# A minibinder for a Streptomyces barstar domain-containing protein

The target is a barstar (barnase inhibitor) domain-containing protein from Streptomyces.

Target sequence: MQTSTHSIRPLSASETVPASAKEILGTRCRTNIDLYAEWASVLGFPAWFGHNWTAFEDCLRTLADGSGPVTIVLRNAALLLEDEGPRELGVFLDILESNAFGLLLLDDSACDLGRLARRVTAAGFSLSALAEG

Starting binder: SVKVLTLEEARNSSAEEVGLTEEDFEELLSFADDFESLTREDADETPDGRYIVDALVFETNGEWIVVDLVLDEDLEIVLEFEPWGSAN

Predicted structure:
Amino acid sequence: MQTSTHSIRPLSASETVPASAKEILGTRCRTNIDLYAEWASVLGFPAWFGHNWTAFEDCLRTLADGSGPVTIVLRNAALLLEDEGPRELGVFLDILESNAFGLLLLDDSACDLGRLARRVTAAGFSLSALAEG
Amino acid sequence: SVKVLTLEEARNSSAEEVGLTEEDFEELLSFADDFESLTREDADETPDGRYIVDALVFETNGEWIVVDLVLDEDLEIVLEFEPWGSAN
Repeated sequence: MQTSTHSIRPLSASETVPASAKEILGTRCRTNIDLYAEWASVLGFPAWFGHNWTAFEDCLRTLADGSGPVTIVLRNAALLLEDEGPRELGVFLDILESNAFGLLLLDDSACDLGRLARRVTAAGFSLSALAEG
Repeated sequence: SVKVLTLEEARNSSAEEVGLTEEDFEELLSFADDFESLTREDADETPDGRYIVDALVFETNGEWIVVDLVLDEDLEIVLEFEPWGSAN
């Protein structure tokens, strides 16, 4: 039986979101700066958190080391870094993938999720590989 | 493993062959038929040199299929079906 806690994939209509899951709003993650603030607020990054990708990765790694895995659900997922280019999206995905973080993606329609999938592929990532973790 | 079909090949296929419900397959073909007069400027270029105009994601039986609408060298749409994963 194959399962993965590190997948980056859509959340199925049949799946129940755990009560302990952290919800992150894509509407607040359109730029890298907004993303840093939203994630820091939701996940409780320390006050000294520098708003840059290196510090972001360090905070995520520290969180996982201290608390264990956190289930993250991204709502309005198509808006993730939508105001940034594919390079920024790629850095974000690389950080999650390299540190075995999973992300469950929610959006309203096939087309909205398709738009995100298109951007992920343009950033150089394999959708199936991300889902496998 | 990506399944690749021209629009003509897709119209002659079945939803089952591509892992979709009949309703979703009809939605896909209707969506793809709406594009006209495309150029590469209408698409996003991937690092491996494909030009993606748009995409749809469908869920069937706990599995997600991404369908990319990709321009071929004649600027015609080709459908690429790629799994994105499955629920536990």

All structures and outcomes described here come from computational prediction, and none has been measured in an experiment.

## The face of the binder's sheet

Round 1 makes D44Y/W64R, and the pair is predicted to bind worse than the starting design, our reference. On strand 2, D44 forms a salt bridge with the target's R118, while on strand 4, W64 lies against the target's R9 to S12. The variant cannot be placed reliably. Tyrosine gives up the charge pairing and arginine replaces a broad aromatic surface, so either could be responsible.

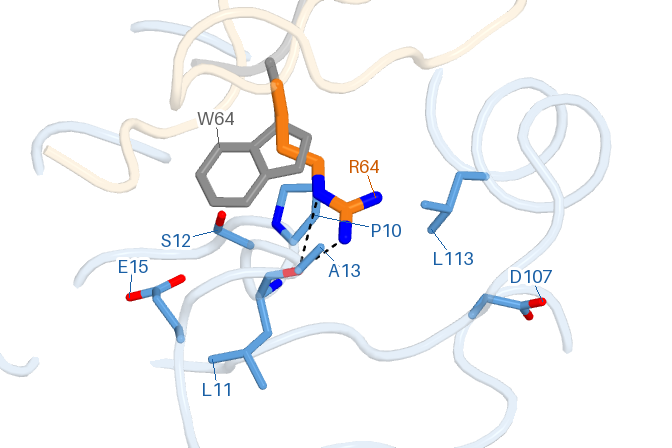
W64R beside target P10, L11, S12 and A13, with the old side chain in gray, the new one in orange and target residues in blue. Only one of the repeated predictions is pictured each time, with dashes for its possible hydrogen bonds; the discussion ignores those that don't recur across predictions.

In round 2, F58E scores far below the reference. F58, on strand 3, rests against the target's A110, and with glutamate there the complex has no dependable arrangement. An alanine side chain offers a carboxylate nothing to pair with, so the likely cost is putting charge where a nonpolar contact used to be.

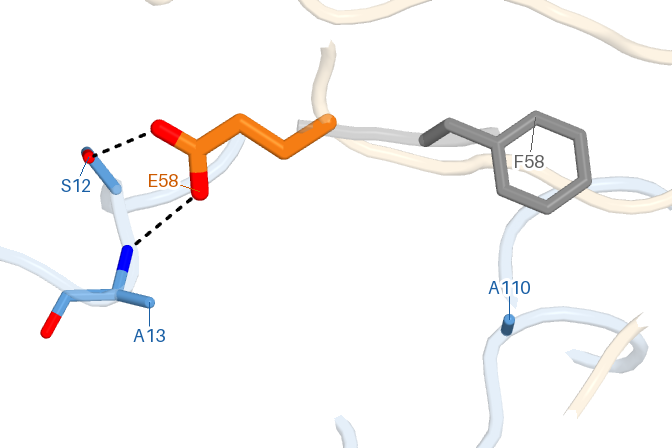
F58E with target S12, A13 and A110.

Round 3 tries E82M, which leaves predicted binding essentially unchanged. E82, on strand 5, leans on the target's L127. Methionine makes no lasting contact, and the binder's V66 also comes away from target A117. In this pose the glutamate seems to contribute little, and the reference stays.

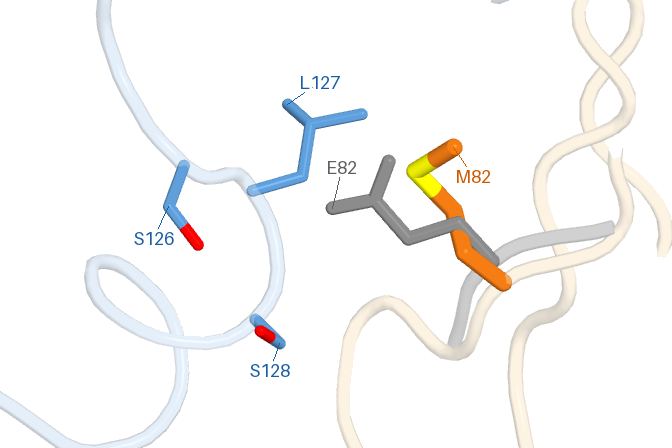
E82M next to target S126, L127 and S128.

A32L, in round 4, also scores level with the reference. The position is on the binder's helix 2, where neither alanine nor leucine engages the target. Elsewhere, binder I52 gains a contact with target A122 and binder E59 loses its hydrogen bond to target S12, with no net effect.

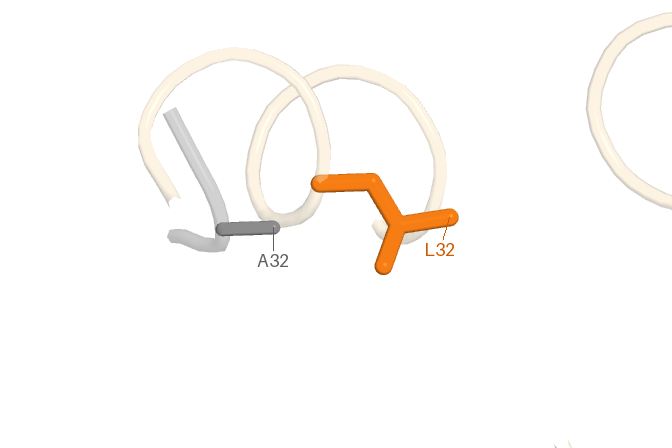
A32L, with no target residue close enough to draw.

For A55G in round 5, the predicted effect is neutral. A55, on strand 3, sits against the target's G114 and R118, whereas glycine only grazes A110, C111, G114 and R115 of the target. The methyl group appears dispensable, but removing it brings no benefit either.

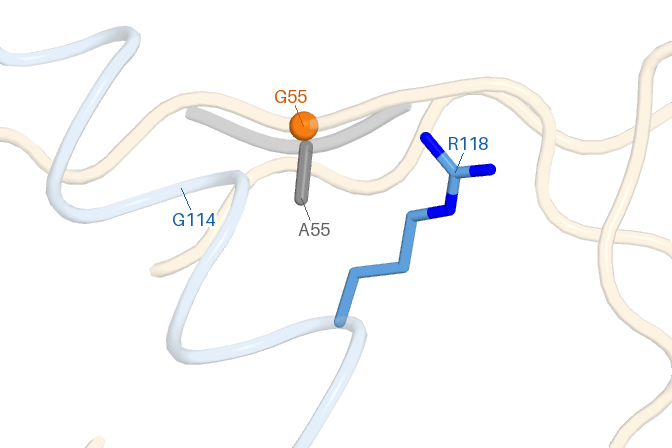
A55G facing target G114 and R118.

## The binder's tail and the target's R118 helix

Round 6 introduces W84P, which is predicted to bind better and becomes the reference. W84, in the binder's C-terminal loop, donates a hydrogen bond to the backbone of target I8 and nestles among target R9, P10, L105, A117 and L127. Proline keeps none of this, and the binder settles into a shifted position.

After the shift, binder D42 makes a backbone hydrogen bond to target R118, and binder D44 and I52 reach target A122. The binder's A55 leaves target G114, and its V66 leaves target A117. My reading is that the tryptophan, for all its contacts, holds the sheet in a less favorable position.

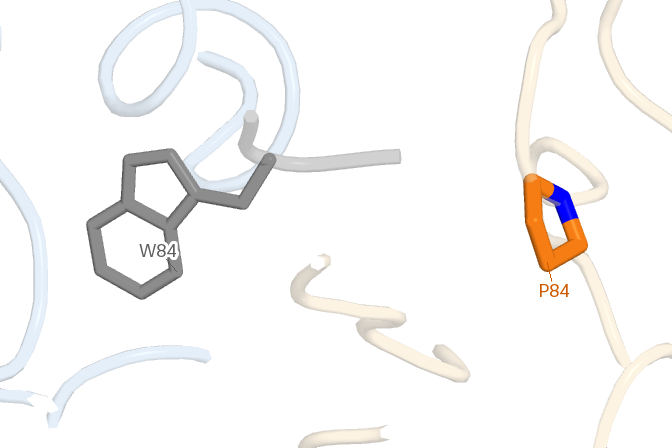
W84P, with the old binder laid onto the new pose and no target residue near enough to draw.

With R50D/V53Q in round 7, the predicted loss is large. Both positions are on strand 3: R50 just brushes the target's T121, and V53 makes a backbone hydrogen bond to the target's R118. No trustworthy pose emerges for the variant. Glutamine could in principle keep a backbone bond, which casts some suspicion on the charge reversal, but this round cannot separate the mutations.

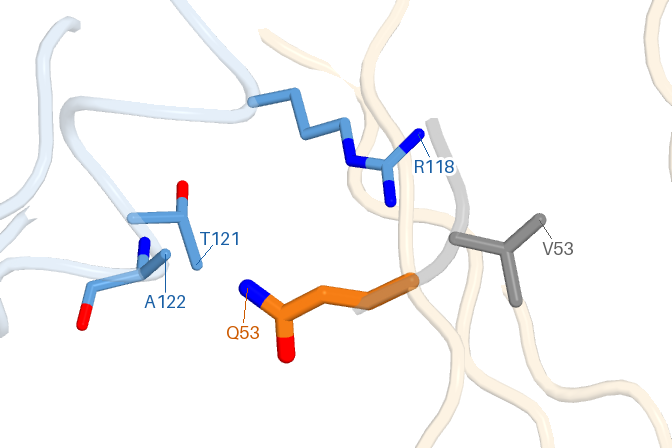
V53Q near target R118, T121 and A122, with the variant laid onto the earlier design's pose.

Round 8 makes D68V; predicted binding is improved, and the mutation is carried forward. In the reference, D68 on strand 4 both touches and hydrogen-bonds to the target's T121. Valine keeps only the packing. Meanwhile binder E82 gains hydrogen bonds to target S126 and S128, and binder I52 lets go of target R118 and A122.

Valine suits a β-strand and can meet the threonine's methyl group without the cost of shielding a charge from water. That, together with the new bonds from E82, plausibly outweighs the lost hydrogen bond.

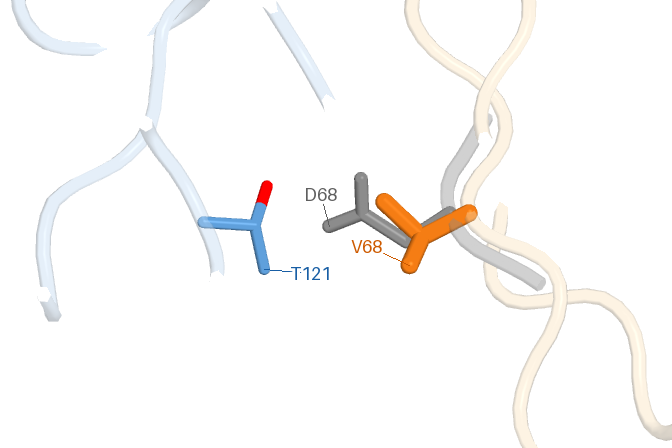
D68V against target T121.

## Strands 3 and 5 across from the target

In round 9, E82Y is predicted to bind worse. The glutamate now hydrogen-bonds to the target's S126 and S128, while tyrosine merely rests on S128. A carboxylate is a good acceptor for serine hydroxyls, and the ring apparently cannot make up for it. The position tolerated methionine in round 3, but those bonds had not yet formed.

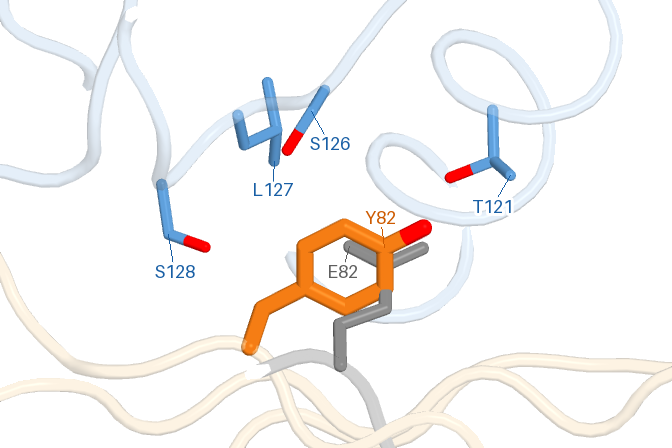
E82Y among target T121, S126, L127 and S128.

The predicted effect of D54Y, round 10, is strongly negative. D54, on strand 3, forms a salt bridge with the target's R118 in the starting design but only skims it in the reference. With tyrosine, the binder's placement becomes uncertain. So faint a contact does not explain the loss, although the negative charge near R118 may still count, or the ring may be too bulky.

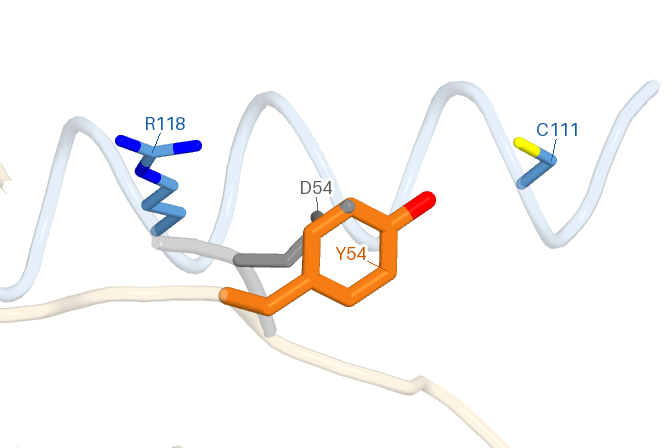
D54Y with target C111 and R118.

Round 11 combines V53E/A55W and scores far below the reference. Before the change, V53 has its backbone hydrogen bond to target R118, and A55 lies against target A117 and R118. Afterwards the binder adopts a different pose. E53 pairs backbone to backbone with target D112 and G114, touches G114 and forms a salt bridge with R118. W55 lodges among target P10, L105, L113, L116, A117 and L127.

That is much the same hydrophobic patch that W84 once occupied. A tryptophan reaching into it may again draw the binder out of a better arrangement, though the glutamate could share the blame. Either way, attractive local contacts do not guarantee a better complex.

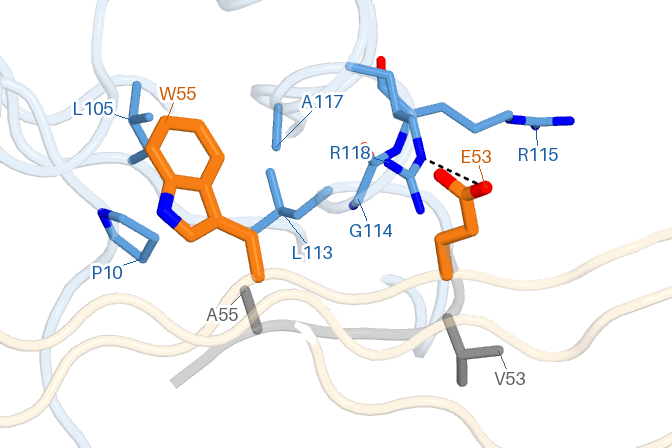
V53E/A55W with target P10, L105, L113, G114, A117 and R118, the old binder laid onto the new pose.

R50L, in round 12, brings a large predicted loss. The arginine's slight contact with target T121 disappears, and binder E82 loses its hydrogen bonds to target S126 and S128. Since R50 hardly meets the target, its role is probably indirect, perhaps in steadying the sheet or offsetting the charge of this very acidic binder. Either would also fit round 7, where the arginine is replaced too.

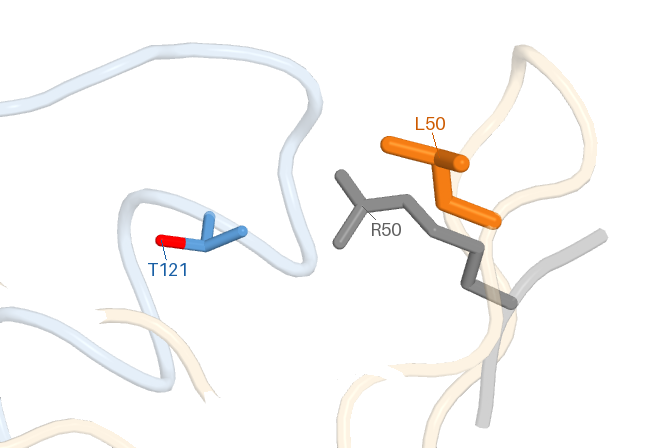
R50L near target T121.

Round 13 tests E82S, and predicted binding is reduced. Serine only just reaches the target's S128 and keeps none of the glutamate's hydrogen bonds; a new contact between binder W64 and target S12 does not compensate. Taken with the tyrosine result, this suggests that a hydroxyl is not enough and that this pose needs the reach and accepting groups of glutamate.

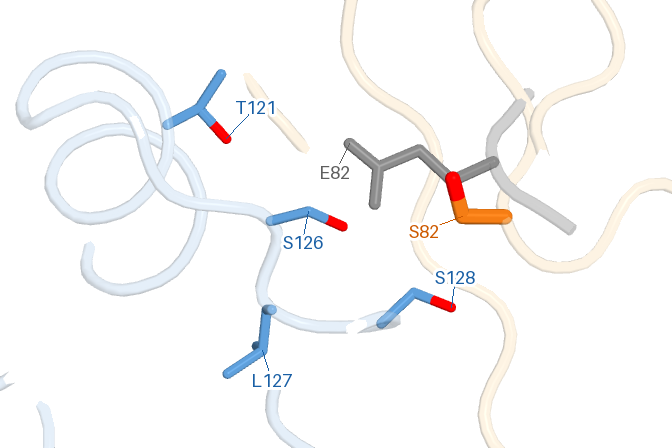
E82S among target T121, S126, L127 and S128.

## The tail and the target's P10 and S128 surfaces

In round 14, P84R scores about the same as the reference, so proline stays. Both residues make only glancing contact with the target's E132, and arginine forms no salt bridge with it. Because such different side chains do equally well, the predicted gain in round 6 probably comes from removing tryptophan more than from anything special to proline.

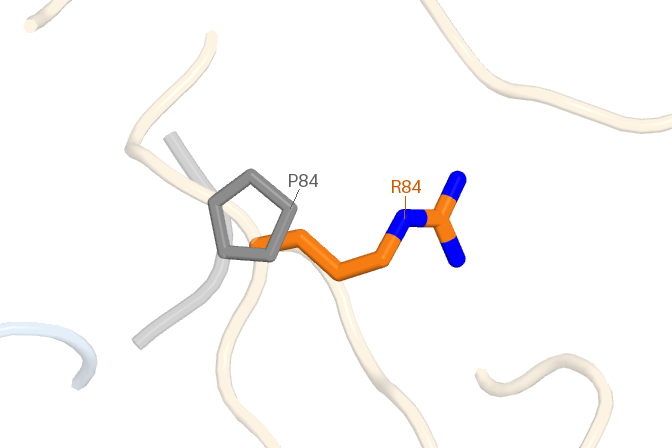
P84R, with no target residue within drawing distance.

Round 15 pairs V57Y/A87M, which scores above the reference and replaces it. On strand 3, V57 touches the target's L113, and tyrosine extends that contact to target P10 and A110, a nonpolar surface well suited to a ring. Position 87, in the tail, has no persistent target contact as either alanine or methionine.

Around them, binder T46 moves from target T121 to A122, binder W64 gains target L127, and binder V66 regains target A117. The hydrogen bond from binder E59 to target S12 is lost. The tyrosine is the tempting explanation, but the pair alone does not establish that.

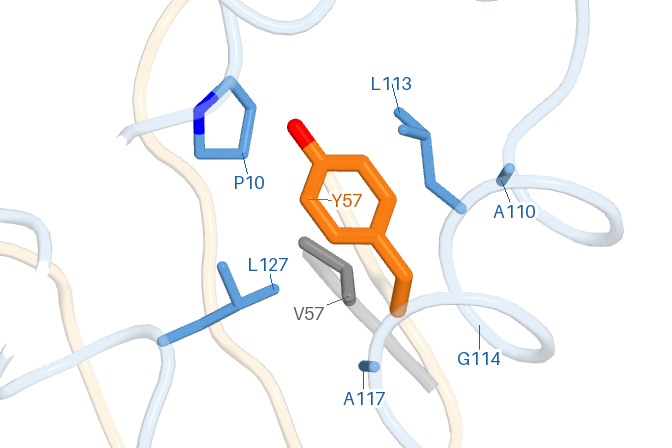
V57Y surrounded by target P10, A110, L113, G114, A117 and L127.

Round 16 makes the reversion M87A, and the design is predicted to bind much worse. Neither side chain holds on to the target, yet the interface rearranges. Binder Y57 leaves target A110 for A117 and L127, the very residues that binder V66 and W64 lose. Binder D42 gains a backbone hydrogen bond to target R118.

Methionine therefore matters in the presence of Y57, and the tyrosine cannot take sole credit for round 15. Position 87 may influence how the sheet is seated, but its own contacts do not show how. M87 stays in the reference.

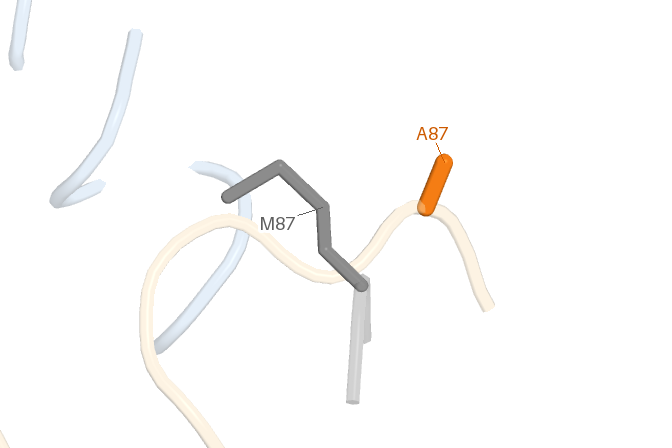
M87A, with the old binder laid onto the new pose and no target residue close enough to draw.

In round 17, V53W/M87H gives a predicted gain and becomes the reference. W53 keeps the valine's backbone hydrogen bond to target R118 and adds no new contact. Histidine, unlike methionine, engages the target, hydrogen-bonding to S128 and resting against A129. A ring that offers both a polar nitrogen and a flat face suits this serine and alanine well. It is a plausible source of the gain, though neither mutation is tested alone.

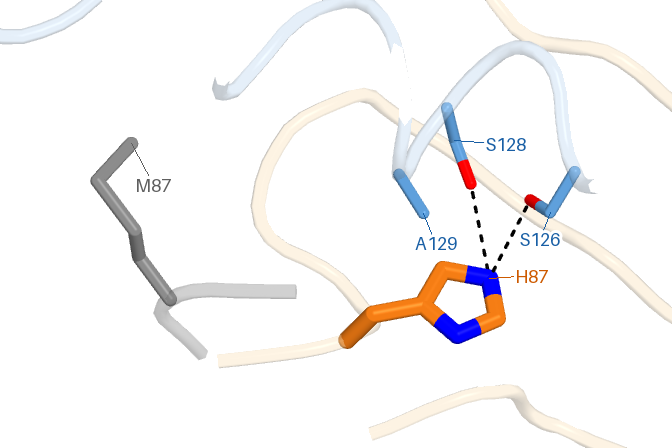
M87H beside target S126, S128 and A129, with the old binder laid onto the new pose.

## The interface as a whole

The round 17 design is the best of the run. It carries V53W/V57Y/D68V/W84P/A87H and is predicted to bind far better than the starting design, with a confidently modelled interface.

Final binder: SVKVLTLEEARNSSAEEVGLTEEDFEELLSFADDFESLTREDADETPDGRYIWDALYFETNGEWIVVVLVLDEDLEIVLEFEPPGSHN

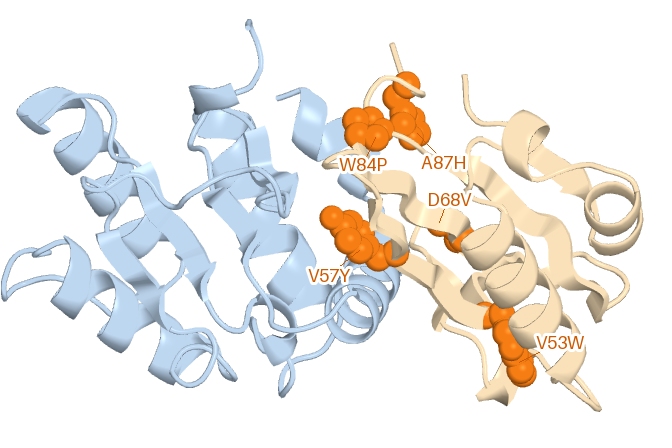
The whole final complex, with the target in pale blue, the binder in pale orange and side chains that differ from the start as orange spheres.

The predictions favor a mostly nonpolar sheet face laid across the target's L113 to A123 helix and the neighboring P10 and L127. On the binder, aromatic Y57 covers target P10, A110 and L113, and W64 spans target P10, L127, S128 and A131. Compact A55, V66 and V68 meet the helix at A117, R118 and T121, with I52, T46 and P47 continuing from target T121 to G124.

Polar groups are favored where they have specific partners. Target R118 takes a salt bridge from binder D44 and backbone hydrogen bonds from binder D42 and W53. Target S126 and S128 call for glutamate at binder position 82, with binder S86 and H87 also bonding to S128. Binder E59 bonds to the backbone of target A13, and binder G85 makes a backbone bond to target E132.

The predictions argue against glutamate at binder position 58, aspartate at 68, tryptophan at 84, and alanine at 87 alongside Y57. A large ring at 55 is suspect, though tested only in a pair. They also favor keeping the binder's R50 and D54, whose replacement is costly even though both scarcely meet the target.